A histidine on an exposed strand of bacterial L-ectoine synthase sat at the center of this site, flanked by leucines and followed by a loop bearing a glutamate and a lysine. The design facing it was a helical minibinder of 76 residues. All structures and verdicts on binding here came from computation, not experiment.

Target sequence: MIVISADSLRGTPREASGPGWQSTRLIVKGDGMGYSVHETTVTEGAELHLEYKQHFETNYCFAGEGEVEDVATGEVHPITPGAIYALDRHDKHVLRAIKGDLRLVCVFNPPLVGSETHNAEGSYELT

Starting binder: LSEMEKIFLKAAEGTGNEELYDLLLDFLEEKGIDLDEDYKNMSKKEAAELMWDAQDEYPDEISDEDFNYFFQYVNQ

In silico complex, binder last:
Amino acid sequence: MIVISADSLRGTPREASGPGWQSTRLIVKGDGMGYSVHETTVTEGAELHLEYKQHFETNYCFAGEGEVEDVATGEVHPITPGAIYALDRHDKHVLRAIKGDLRLVCVFNPPLVGSETHNAEGSYELT
Amino acid sequence: LSEMEKIFLKAAEGTGNEELYDLLLDFLEEKGIDLDEDYKNMSKKEAAELMWDAQDEYPDEISDEDFNYFFQYVNQ
């Protein structure tokens, strides 16, 4: 049984960040679950251009107001608390935080490996 | 190094992928795209499509995580 809180991971290598985003790894590849789980915050006004070719990603919003744009169709979907969206075709998408910081639970299957492995070995920046 | 080359290099170093900077510069050179005259003037949407194409050319060398970190860093 694994029990872990995002608060317990503050300031540890489980955190990663970049311009307009921060992520905390709650479940990692080494846990053997077959997926990874992350708590991610997108700063209000940030716009992230994303594609995960090697992973399916499912996202649940628990705070903030934003939108996700499907790049292939140009369709824009509002994302508010209680919404879920999944990149079931590895979709190119644009994620925007519009009102307040957008806060998501993100699930990747197969689990993310690069940043997690790199951070454990000091490869990715944690700022 | 130019300002754009410094930004690209620093973003690539942040990934820990030692090949990333050279792979992306080789890709841009192959496409005839100059960092300072062409890439610097691209919209974020245009830059995203170009860099997604770069990852498609090097799928075993550029992970999704490396690319997504790099792209957000360079195009913030």

In the starting model, binder helices 3 and 4 made most of the interface. Binder A48, W52 and F71 surrounded that histidine, target H49, while binder D64, N68 and Q72 hydrogen-bonded to the target backbone between H49 and Q54. Each variant was built on the running best and compared with it.

## Variant 1: K45Q/D56E

K45Q/D56E, both in helix 3, ranked worse than the start. Binder K45 had only grazed target H49, whereas binder D56 had formed a salt bridge with target K53. The longer glutamate may have suited that pairing less well, but the variant could not be placed reliably on the target, and neither substitution was tested alone.

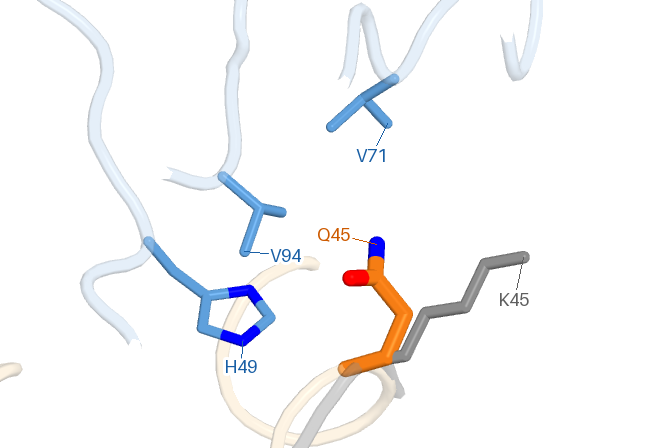
Binder K45Q near target H49, V71 and V94, with the old side chain in gray, the new one in orange and target residues in blue. In every panel, a dashed line is a polar contact in that particular model; the description keeps to bonds found in a majority of the models.

## Variant 2: Q72N

Q72N in helix 4 was predicted to be beneficial and became the running best. Like the glutamine, the asparagine lay against target L48 and hydrogen-bonded to the backbone of target H49, so the shorter amide may simply have fitted the strand better. Elsewhere, binder K44 gained a salt bridge with target E47 and binder W52 a hydrogen bond to target E51, although binder D56 lost its bridge to target K53.

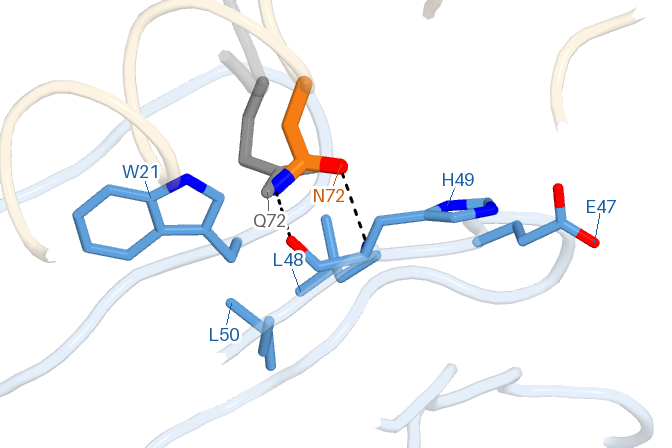
Binder Q72N with target W21, E47, L48, H49 and L50.

## Variant 3: E19K

Computed binding barely moved with E19K, which was not kept. The pose shifted, but this helix 2 position had no lasting contact with the target under either charge, which probably explains the indifference.

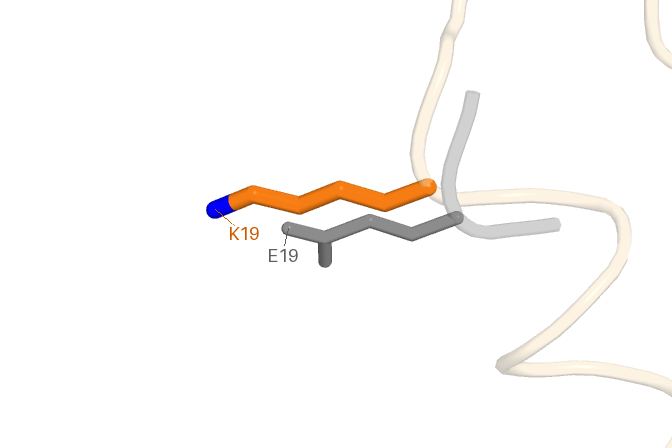
Binder E19K, with no target residue near enough to be drawn.

## Variant 4: F71L/Y73S

The helix 4 pair F71L/Y73S was predicted to be neutral, leaving the running best unchanged. Leucine took over the phenylalanine's contact with target H49, while the small serine only brushed target P19, where the tyrosine had rested. Salt bridges formed from binder K45 to target E69 and from binder E49 to target K92, but binder K44 let go of target E47. These gains and losses may have cancelled.

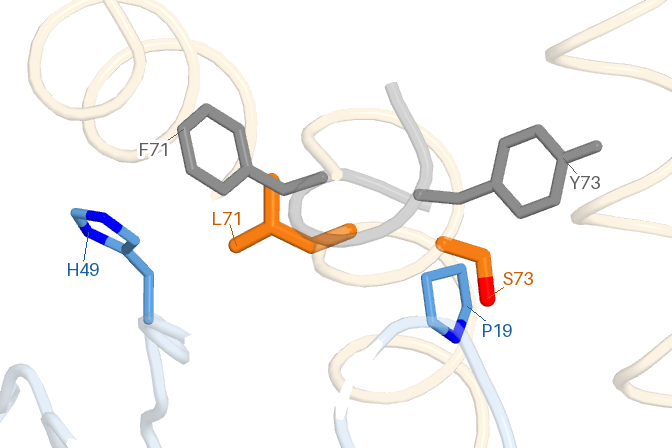
Binder F71L/Y73S beside target P19 and H49.

## Variant 5: W52Q/D64H

W52Q/D64H gave a poorer predicted binder and was dropped. In helix 3, binder W52 had spread across target H49, V71 and K92, whereas the glutamine reached only H49. In helix 4, binder D64 had engaged both the backbone and the charge of target K53. The histidine instead bonded to the backbone of target A120 and E121, in a different pose. Losing either the broad ring or the carboxylate could have cost the original arrangement.

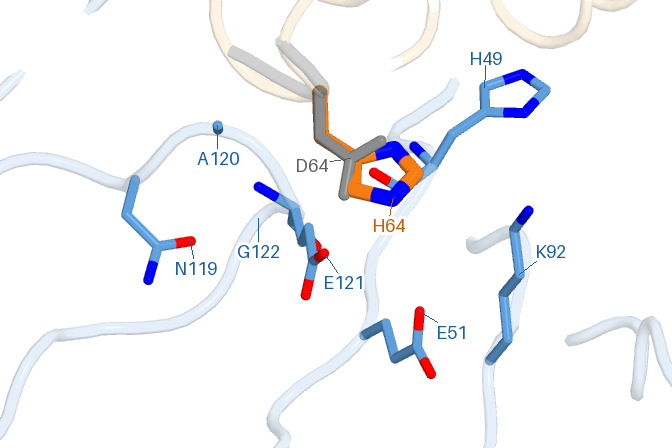
Binder D64H, with the old binder overlaid on the new pose, among target H49, E51, K92, N119, A120, E121 and G122.

## Variant 6: D64E

With D64E alone, computed binding went down sharply. The binder's aspartate had nestled against target E51, Y52 and K53, hydrogen-bonding to the K53 backbone. Glutamate keeps the charge but adds a methylene, which suggests that this loop needed the carboxylate at a particular distance. No trustworthy pose emerged to confirm that, and the aspartate stayed.

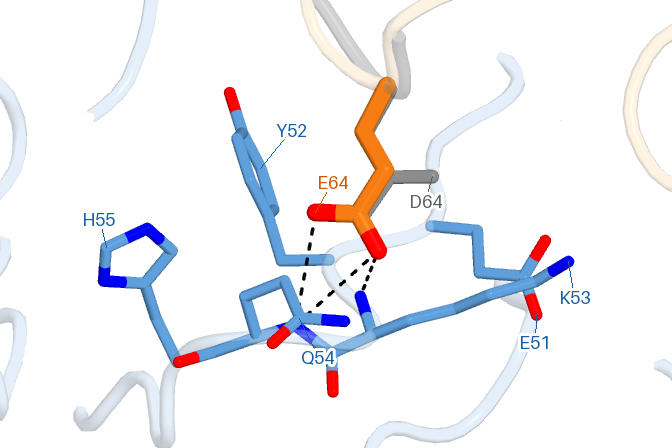
Binder D64E at the target loop of E51, Y52, K53, Q54 and H55.

## Variant 7: F71N/Y73W

F71N/Y73W ranked far worse and was discarded. Binder F71 had leaned on target H49 and binder Y73 on target P19, but the new complex was too uncertain to read. Since leucine and serine had been tolerated here, asparagine may have been too polar to cover the histidine, or tryptophan too bulky beside the proline.

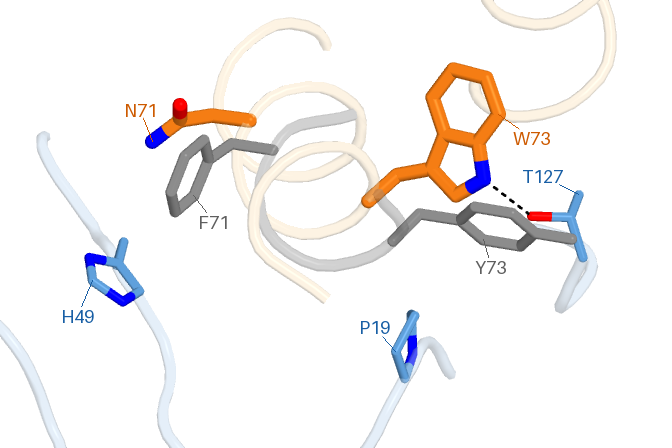
Binder F71N/Y73W with target P19, H49 and T127.

## Variant 8: G16A/Q55Y

G16A/Q55Y was predicted to destabilize the complex severely, and it yielded no dependable pose. Binder Q55 in helix 3 had hydrogen-bonded to target K53, a role that a large ring might fill poorly. Binder G16 had no persistent target contact, but loop glycines often adopt backbone angles that alanine disfavors. Either substitution could have been responsible, and neither was kept.

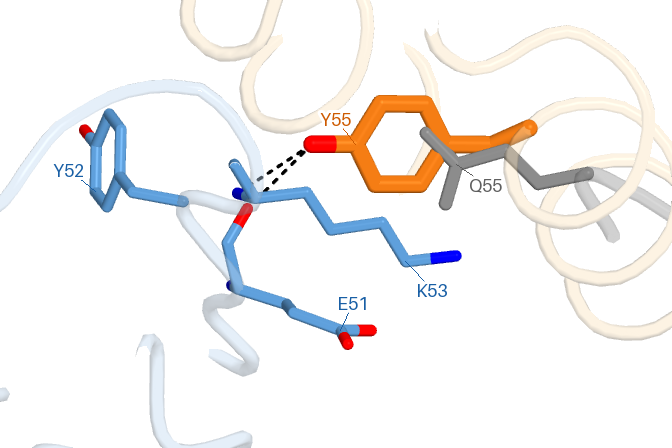
Binder Q55Y facing target E51, Y52 and K53.

## Variant 9: L24M

Computed binding went up with L24M, which joined Q72N in the running best. Neither side chain at this helix 2 position held a contact with the target, so the effect was presumably indirect, perhaps through the packing of the binder's helices.

As the pose shifted, binder D56 recovered its salt bridge with target K53, and binder Q55 traded its hydrogen bond to that lysine for close packing. Binder D64 regained its bond to the backbone of target Q54 and was no longer close to the like charge of target E51.

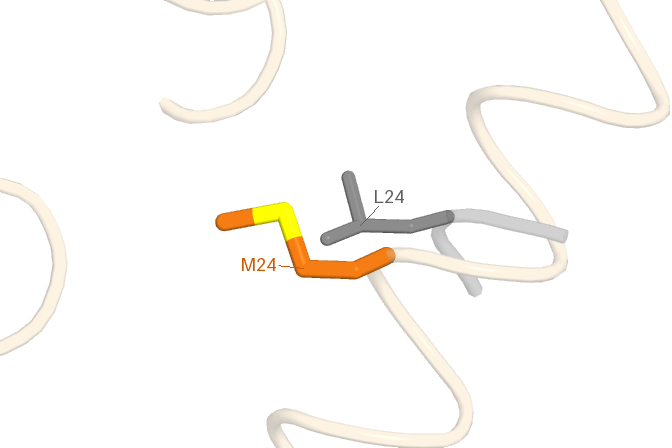
Binder L24M, too far from the target for any of its residues to appear.

## Variant 10: P59E

P59E in helix 3 ranked about level with the running best and was not adopted. The proline had made no consistent contact, and the glutamate added a salt bridge with target K53. Exposed salt bridges often contribute little, and this one may have been offset as binder D56 came near the like charge of target E51 and binder K44 left target H49.

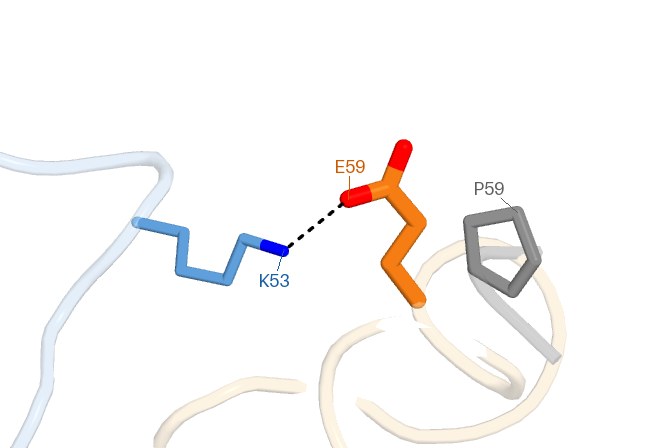
Binder P59E next to target K53.

## Variant 11: E49D

E49D, also in helix 3, was predicted to be deleterious, so the glutamate remained. It had only skimmed target V71, and the shorter aspartate kept no regular contact at all. So small a loss hardly explains the result, though aspartate's lower helix propensity might have played a part.

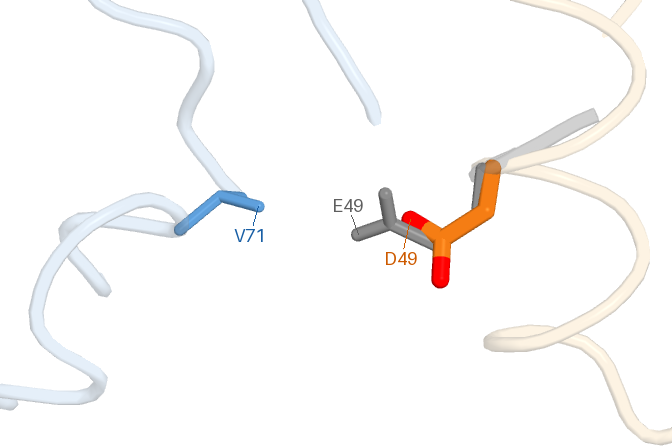
Binder E49D near target V71.

## Variant 12: F71L

On its own, F71L made no real difference to the ranking and was set aside. Leucine sat against target H49 as phenylalanine had, suggesting that a nonpolar side chain sufficed without an aromatic ring. Again, binder D56 drew near target E51 and binder K44 lost touch with target H49.

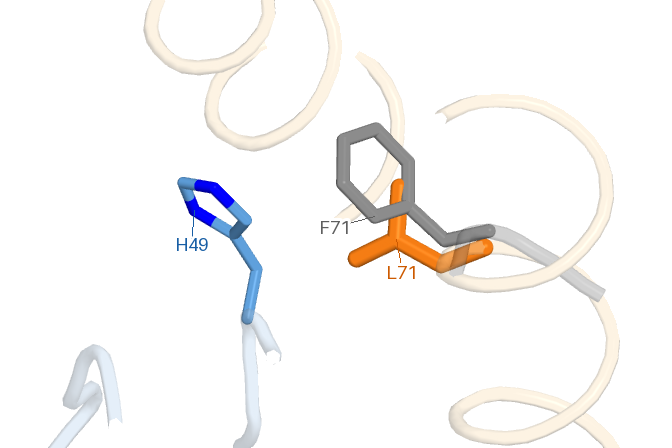
Binder F71L against target H49.

## Variant 13: L20I

L20I was predicted to be neutral, and the running best stood. Neither isomer engaged the target from this helix 2 position, and the binder apparently accommodated the change in branching.

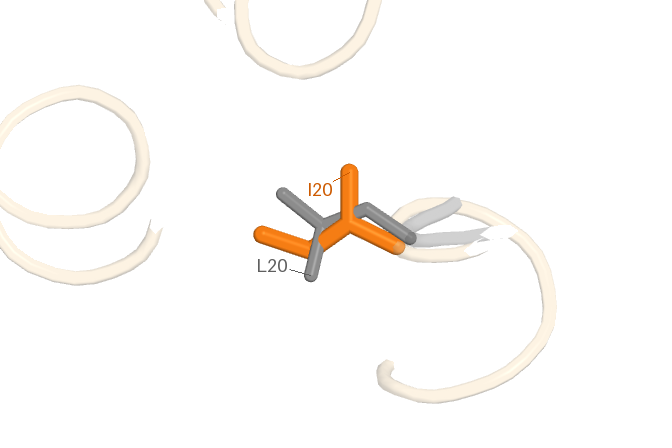
Binder L20I, with no target residue in drawing range.

## Variant 14: P59E/F71L

Together, P59E/F71L ranked better and became the running best, although each substitution had been neutral on the same background. Binder E59, unlike the proline, lay along target K53 and formed a salt bridge with it, while binder L71 preserved the contact with target H49. Binder Q55 also settled against target E51, and binder D64 against target H55. Neither single variant had gained this extra packing, so a closer fit along the loop may explain the benefit.

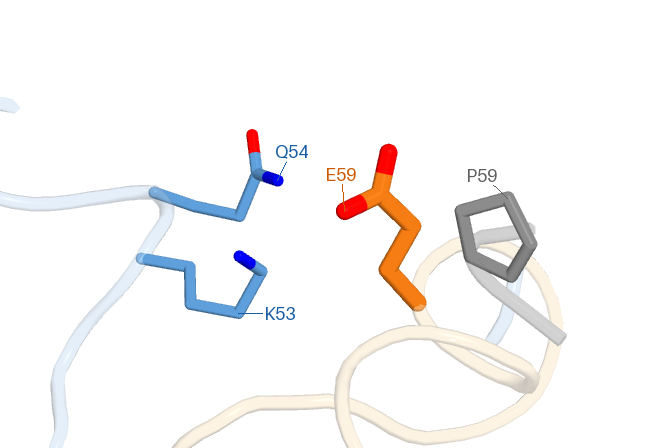
Binder P59E with target K53 and Q54.

## Variant 15: E19K

Tried on the new running best, E19K left computed binding essentially unchanged and was not carried forward. The position still made no stable contact with the target. Binder D64 lost its contact with target H55, which suggests that this contact mattered little by itself.

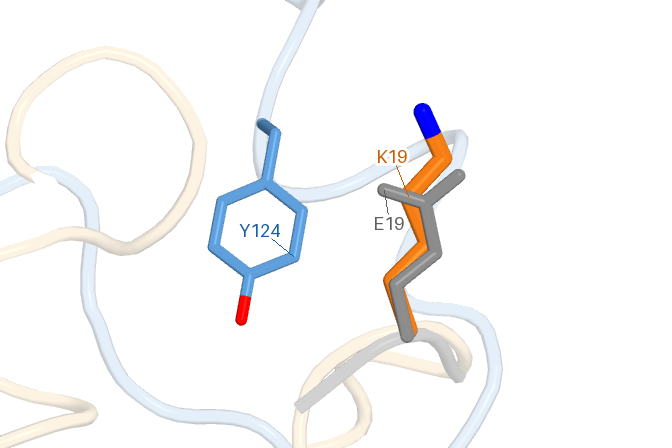
Binder E19K shown with target Y124.

## Variant 16: E65L/N68Y

E65L/N68Y in helix 4 produced a much poorer predicted binder and was rejected. Binder E65 had rested on target L112 and hydrogen-bonded to the backbone of target V113. Binder N68 had done likewise with target L50 and the backbone of target E51. A leucine side chain cannot make such a bond, and tyrosine is much larger than asparagine, so either could have disrupted the fit. There was no credible pose to check this against.

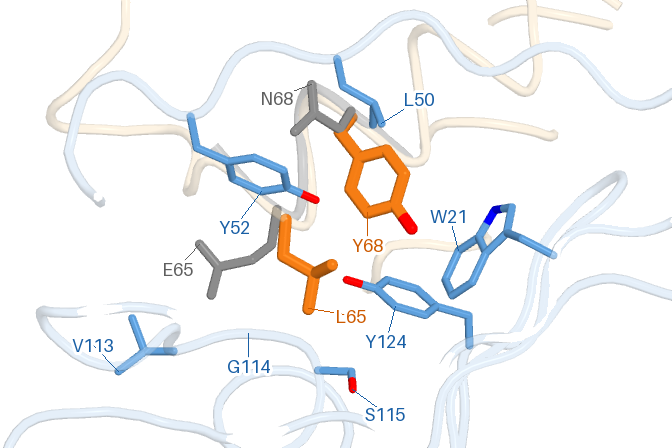
Binder E65L/N68Y among target W21, L50, Y52, V113, G114, S115 and Y124.

## What the predictions favored

The overall best design carried L24M/P59E/F71L/Q72N. It ranked far better than the start, and its interface was predicted with confidence.

Final binder: LSEMEKIFLKAAEGTGNEELYDLMLDFLEEKGIDLDEDYKNMSKKEAAELMWDAQDEYEDEISDEDFNYFLNYVNQ

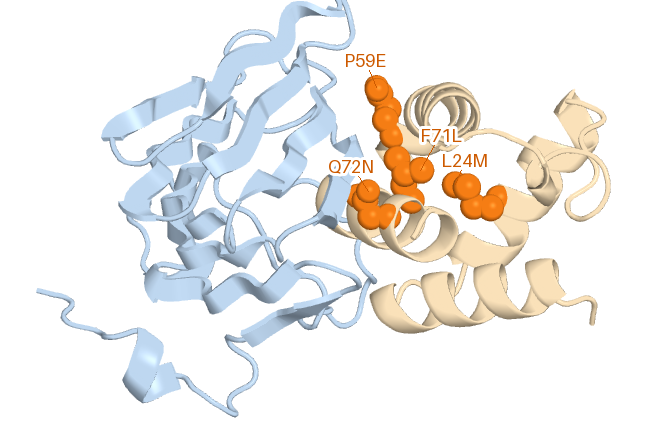
The whole final complex, with the target in pale blue, the binder in pale orange and the side chains that differ from the start as orange spheres.

The predictions favored short polar side chains on helix 4 that bonded to the target's backbone: binder D64 at target K53 and Q54, binder N68 at target E51, and binder N72 at target H49. Length mattered, since aspartate far outranked glutamate at position 64 and asparagine outranked glutamine at 72. Shorter was not better everywhere, as binder position 49 preferred glutamate.

Around target H49, the best model placed nonpolar surface from binder A48, W52 and L71. Around target K53 it placed the amide of binder Q55 and the acids D56 and E59, with E59 and L71 helping only in combination. Binder E65 reached the backbone of target V113, and methionine was preferred at binder position 24, away from the interface.

The clearest thing to avoid was lengthening binder D64. On the weaker evidence of paired substitutions, the predictions also disfavored bulkier aromatics at binder positions 55, 68 and 73, polar replacements at 52 and 71, and a nonpolar side chain at 65.